Biochemist: The target is a J domain-containing protein from Verrucomicrobiales: MDAFASLGLPVRLVVSEEEIREAFRLKAGLEHPDAGGDAGEFAKLQAAREVLLSPARRLMAWLEIQGQSVEARGEIETGLVDLFQKVAAVGAEAEAAIKTYGKAQSSLAKALAEVRLIAQREQVSELLAEVAVSIRSRSGRFAEIDAGAEFDAAQEVRNLRFLEKWQAGLKGIYGRLL

The starting design is a 77-residue minibinder: QSLTAEEIFKIIKRFKELGVISEEVFEAFMKRAGNGSDEEVKKLFFKVFFTLADSWGDDDDDDDEDLLDELLELEEE

Structure prediction before any mutation:
């Protein structure tokens, strides 16, 4: 059973997080083990929620229902290759700052290393915003896709997968810089 | 919008400078790409890129061995 059907939602790419969470809440109340429900069915509802909350996984699920296969490996949009160069550079700089801070022993060295950590928090935060804008921009096309607009389906799934992967990685790095 | 071989070589060189790929991987890429067409170089580039980008941020990363295996394959039909 696909994720849309599991949550009782129409097969559409345009759906809010609020709608997904509400659909989950309603069905989960009936299936929760404490309410006499089936734990296997509850786990399926959790999985369906996670799929639909992810733009990449939602698009993949939608395409599967349309009978389209998506090649996992292949090209991504050129601008995202450029974005990855930034992601990798900021990641390397943040790792270096964390290492330097961990090795600082004098009050002066700690103070200088702390200034560097603060600078890297700013850099990672800016990049997180750029990644979030890219995800939102691509998800903003979902209405047109629902309406039948043509697009490179396999490439767009790959675009969104990488953006979501990089976002998660940057959030992890940001947490380590705090 | 389409990457040329020249643009790809610049990107691969930057990955080496950033430490994203090793010198050995860089040399293997340059050798395998050789004087390939834009399309041939682009196909090879995205094989490398997927391994790097898909594993980025993971704690348990062994990219060099996988990358070298892909680049040093004698047969790609």
């Amino acid at each position: 059973m696909d994720a849309f059907a599991s949550l009782g939602l129409p097969v559409r790419l345009v759906v809010s997080e609020e709608e997904i969470r509400e659909a989950f809440r309603l069905k989960a109340g009936l299936e929760h083990p404490d309410a006499g429900g089936d734990a296997g069915e509850f786990a399926k509802l959790q999985a369906a929620r996670e799929v639909l909350l992810s733009p990449a996984r939602r698009l993949m699920a939608w395409l599967e229902i349309q009978g389209q296969s998506v090649e996992a490996r292949g090209e991504i949009e050129t601008g995202l290759v450029d974005l990855f160069q930034k992601v990798a550079a900021v990641g390397a700089e943040a790792e270096a700052a964390i290492k330097t801070y961990g090795k600082a022993q004098s009050s002066l060295a700690k103070a200088l290393a702390e200034v560097r950590l603060i600078a890297q928090r700013e850099q990672v935060s800016e990049l997180l915003a750029e990644v979030a804008v890219s995800i939102r921009s691509r998800s903003g096309r979902f209405a047109e896709i629902d309406a039948g607009a043509e697009f490179d389906a396999a490439q767009e799934v790959r675009n969104l997968r990488f953006l979501e992967k990089w976002q998660a990685g940057l959030k992890g790095i940001y947490g380590r810089l705090l | 919008q389409s990457l040329t071989a020249e643009e790809i070589f610049k990107i691969i060189k930057r990955f080496k400078e950033l430490g994203v790929i090793s010198e050995e991987v860089f040399e293997a890429f340059m050798k395998r790409a050789g004087n390939g067409s834009d399309e041939e170089v682009k196909k090879l580039f995205f094989k490398v890129f997927f391994t790097l980008a898909d594993s980025w941020g993971d704690d348990d990363d062994d990219d060099d061995e996988d990358l070298l295996d892909e680049l040093l394959e004698l047969e790609e039909e």

Where does it sit?

Structural biologist: On a mostly helical target surface, where hydrophobic I76, V81, F84, F162 and W166 are bordered by charged R73, E75, R161 and K165. The binder meets it mainly with helices 1 and 3 and the loop carrying W56. All structures and binding outcomes here are computed predictions, not measurements.

Biochemist: What does the binder variant F15I/L18M/F45M do?

Structural biologist: Originally, F15 rests on target F84 and Q85, L18 on A89, and F45 on V81. Predicted binding is greatly reduced against the start, our reference. No reliable pose emerges; losing two aromatic rings may be responsible, but the mutations cannot be separated.

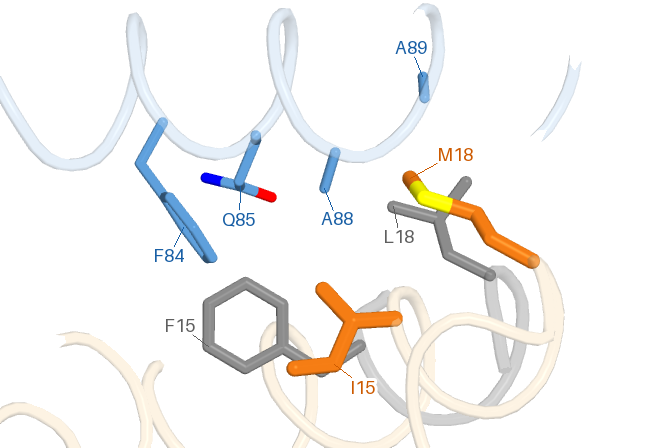
L18M and F15I near target F84, Q85, A88 and A89, with old side chains gray, new ones orange and target residues blue. Dashes in these pictures mark polar contacts in a single prediction; the text follows the consensus of the predictions, so the two can differ.

Biochemist: And A53Y?

Structural biologist: The alanine nestles against target F84, F162 and W166. Tyrosine sharply reduces predicted binding and leaves the binder's placement uncertain. Its ring probably cannot fit where a methyl group sits.

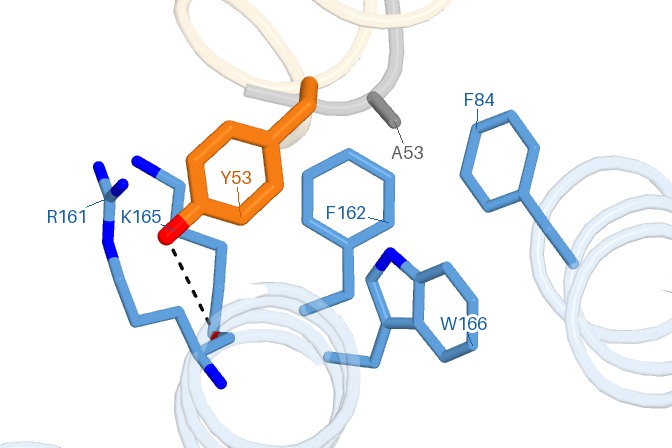
A53Y among target F84, F162 and W166.

Biochemist: What about A53L, facing those same aromatics?

Structural biologist: Predicted binding is again greatly reduced, with no dependable pose. Leucine suits hydrophobic surroundings, so size is the likely obstacle.

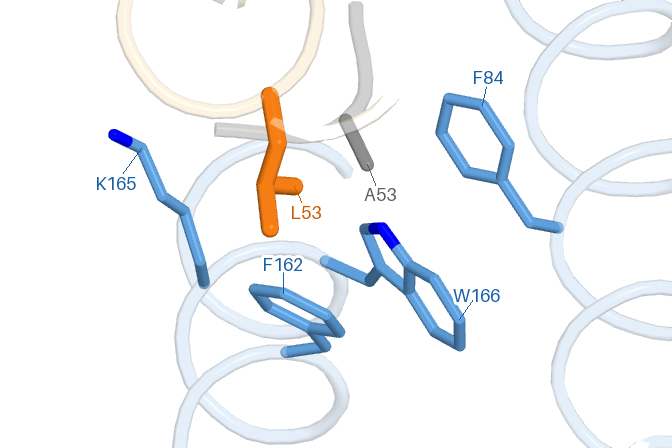
A53L beside target F84, F162 and W166.

Biochemist: How does F49V/F50Y/T51D fare?

Structural biologist: F49 spans target I76, V81, F84, F162 and W166; F50 covers target A72 through G74, R158 and F162; T51 grazes R73. This variant reduces predicted binding. V49 keeps only target F84, and Y50 only R73 and F162. A new salt bridge from D51 to target R73 apparently cannot repay the lost packing.

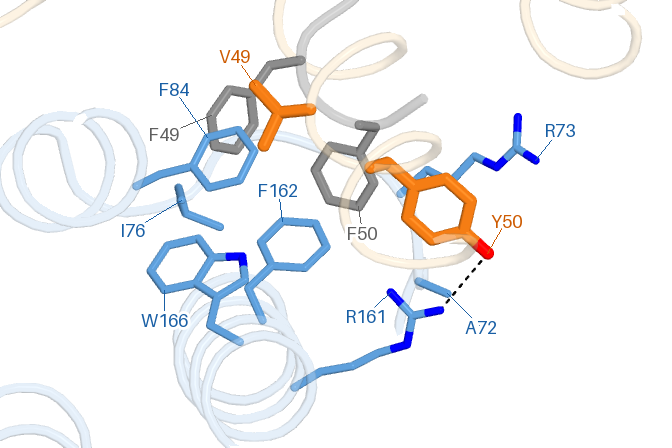
F49V and F50Y with target R73, I76, F84, F162 and W166.

Biochemist: And F45V alone?

Structural biologist: The phenylalanine leans on target V81. With valine, predicted binding is strongly reduced and no convincing complex forms in the model. The ring may cover V81 or brace the binder's helices, which could also bear on the earlier variant containing F45M.

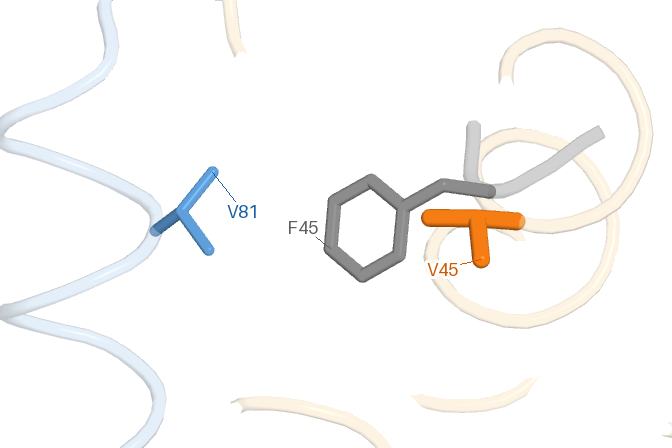
F45V next to target V81.

Biochemist: What happens with L18M/F46H/A53K?

Structural biologist: L18 touches target A89, F46 touches target E75 and V81, and A53 faces the aromatic cluster. Predicted binding is greatly reduced. The new contacts are uncertain, but a long, charged lysine at 53 is a plausible cause, given tyrosine and leucine there.

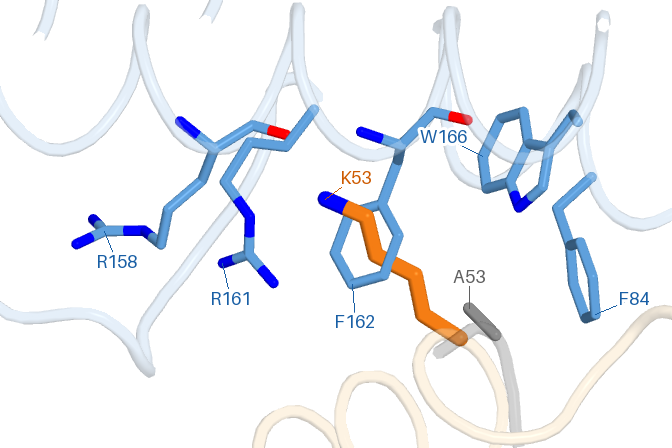
A53K, overlaid on the reference pose, near target F84, F162 and W166.

Biochemist: And F46N?

Structural biologist: This removes the ring lying against target E75 and V81. Predicted binding is greatly improved, and the variant becomes the reference. N46 only brushes target G74 through I76, and binder K42 loses its salt bridge to E75. However, binder L3, F50 and L52 gain packing on target V81, I76 and F84, respectively. A smaller, polar residue beside that acidic loop may let the surrounding interface settle closer.

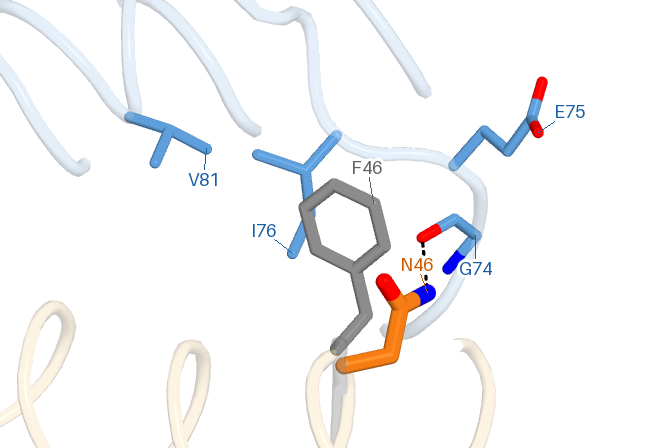
F46N beside target G74, E75, I76 and V81.

Biochemist: With N46 carried forward, what does A53Y/D58Q/E70Q do?

Structural biologist: A53 sits in the aromatic cluster, while D58 and E70 form salt bridges with target K165 and R73. Predicted binding is sharply reduced. Y53 lies against target R161, F162 and K165, away from F84 and W166. Both bridges vanish, as does the one from binder D54 to target R161. Crowding at 53 probably contributes again.

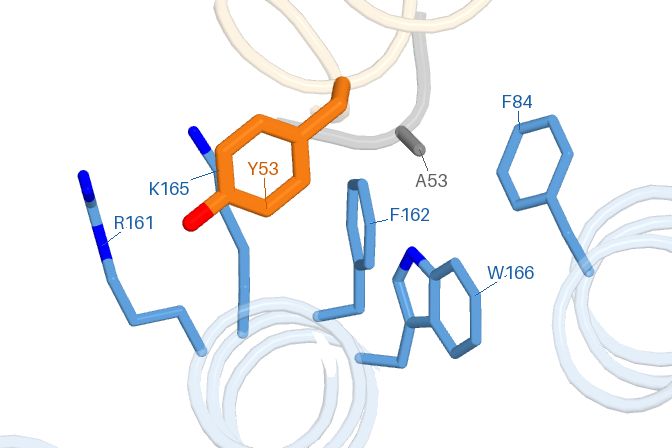
A53Y with target F84, R161, F162, K165 and W166.

Biochemist: What about R14H/F15N/K47D?

Structural biologist: F15 rests on target F84; R14 skims target Q85 and A89, and K47 skims R73. The combination reduces predicted binding. N15 hydrogen-bonds to target Q85 and D47 makes a backbone hydrogen bond with R73, but binder F49 loses target F162 and W166. The polar gains seem a poor exchange for aromatic packing.

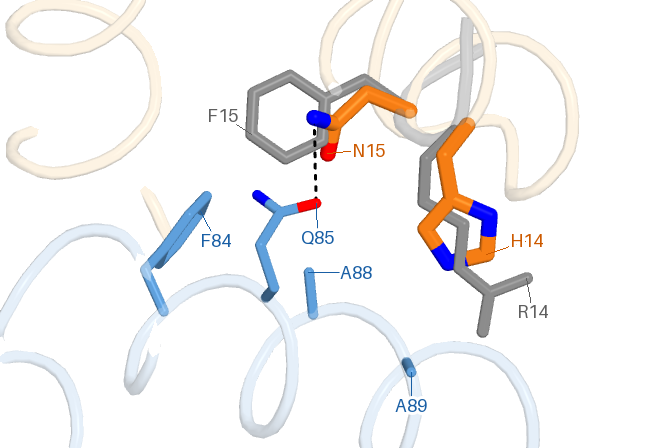
F15N and R14H near target F84, Q85, A88 and A89.

Biochemist: And S2N/I11F/D58Y?

Structural biologist: S2 grazes target T78, I11 contacts target V81 and Q85, and D58 pairs with K165. Predicted binding is reduced. N2 makes only glancing contacts, F11 shifts onto target T78, V81 and D82, and Y58 scarcely reaches K165. The lost charge pair or the added bulk at 11 could explain it.

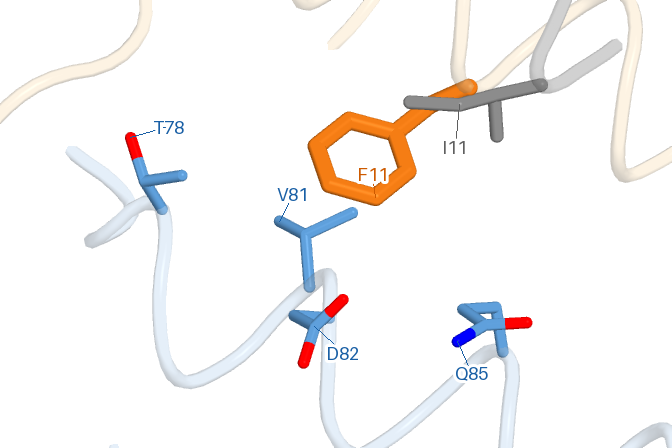
I11F among target T78, V81, D82 and Q85.

Biochemist: How about F50H/L52G/W56Y?

Structural biologist: F50 contacts target R73, I76, R158 and F162, and L52 meets F84. W56 reaches across target F84, V87, W166, G169, L170 and I173. Predicted binding is greatly reduced, without a trustworthy pose. Each mutation sheds hydrophobic surface, and glycine may also loosen helix 3.

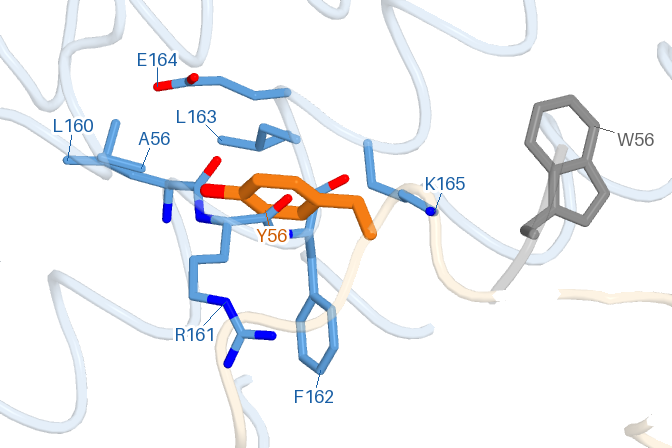
W56Y, overlaid on the reference pose, with target A56 and L160 through K165.

Biochemist: What does E70D do?

Structural biologist: The glutamate forms a salt bridge with target R73. Predicted binding is essentially unchanged, so the reference keeps E70. The shorter aspartate has no lasting target contact, suggesting that this bridge contributes little.

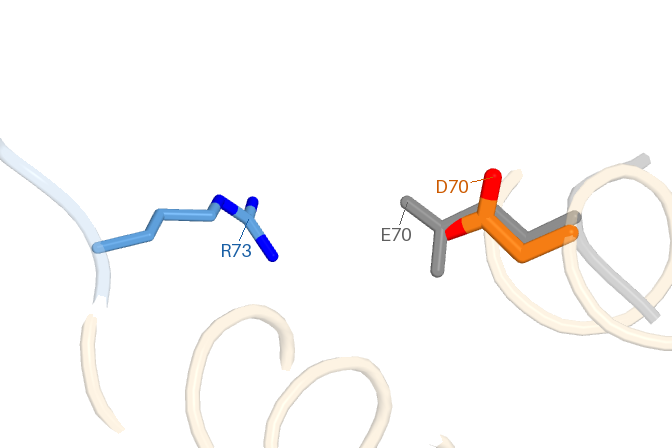
E70D and target R73.

Biochemist: And L3F/L18Y/F50M?

Structural biologist: L3 lies on target T78 and V81, L18 on target A88 and A89, and F50 on target R73, I76, R158 and F162. Predicted binding is improved, making this the new reference. F3 and Y18 keep the same partners, while M50 gives up only R73. Binder R14 gains a hydrogen bond to target Q85, and K42 regains its bridge to E75. Larger rings may cover their patches better while methionine flexes to fit, but no single mutation can be credited.

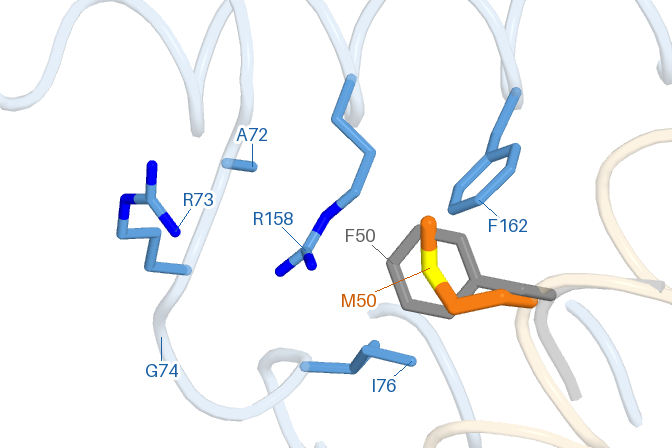
F50M with target R73, I76, R158 and F162.

Biochemist: From there, what about K47R/D54F/G57F?

Structural biologist: D54 pairs with target R161; K47 and G57 have no stable partner. Predicted binding is strongly reduced. R47 approaches the similarly charged target R73, and F54 trades the bridge for packing on R161 and F162. F57 enters the patch held by binder W56, which loses target V87 and W166, so the rings probably compete.

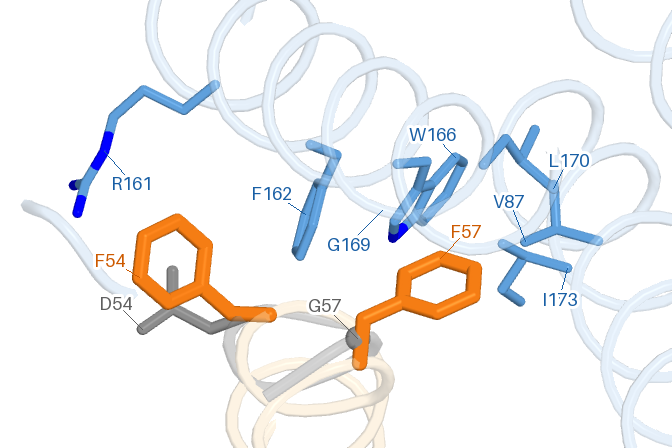
G57F and D54F near target V87, R161, F162 and W166.

Biochemist: And R14N/D54F/G57F?

Structural biologist: R14 hydrogen-bonds to target Q85, with D54 and G57 as before. Once more, predicted binding is greatly reduced. N14 preserves that bond, but the R161 bridge disappears and F57 again displaces binder W56. That points to the shared D54F/G57F pair, without distinguishing between them.

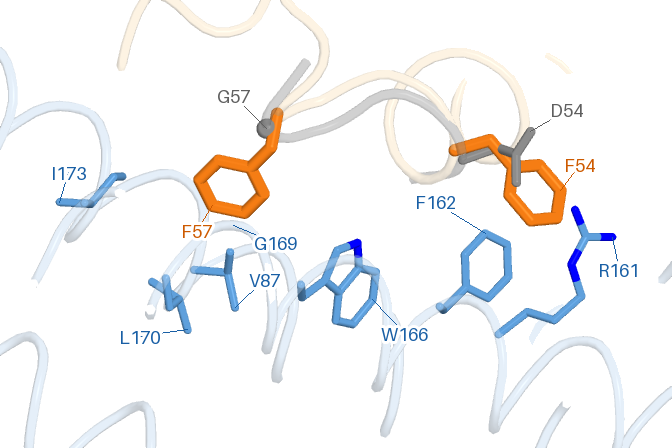
G57F and D54F with target R161, W166, G169, L170 and I173.

Biochemist: Which design comes out best overall?

Structural biologist: The one carrying L3F/L18Y/F46N/F50M, with predicted binding greatly improved over the start: QSFTAEEIFKIIKRFKEYGVISEEVFEAFMKRAGNGSDEEVKKLFNKVFMTLADSWGDDDDDDDEDLLDELLELEEE

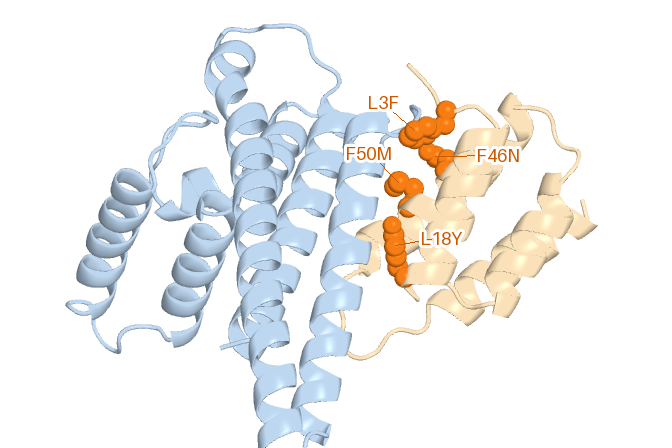
The final complex, with the target pale blue, the binder pale orange and side chains differing from the start as orange spheres.

Biochemist: So what does this target want from a binder?

Structural biologist: The predictions favor large hydrophobic side chains around a tiny one: binder F49 and W56 spread over the target's aromatic cluster, with alanine at 53. Single mutations support A53, phenylalanine at 45 and the smaller, polar asparagine at 46. Evidence for F15, F49 and W56 comes from combined changes, as does that for aromatics at 3 and 18 with methionine at 50. At the rim, acidic residues at 54 and 58 appear to suit target R161 and K165, whereas the bridge from 70 looks dispensable. The predictions argue against enlarging 53, trading central aromatic packing for polar contacts, or placing bulky rings at 54 and 57 together.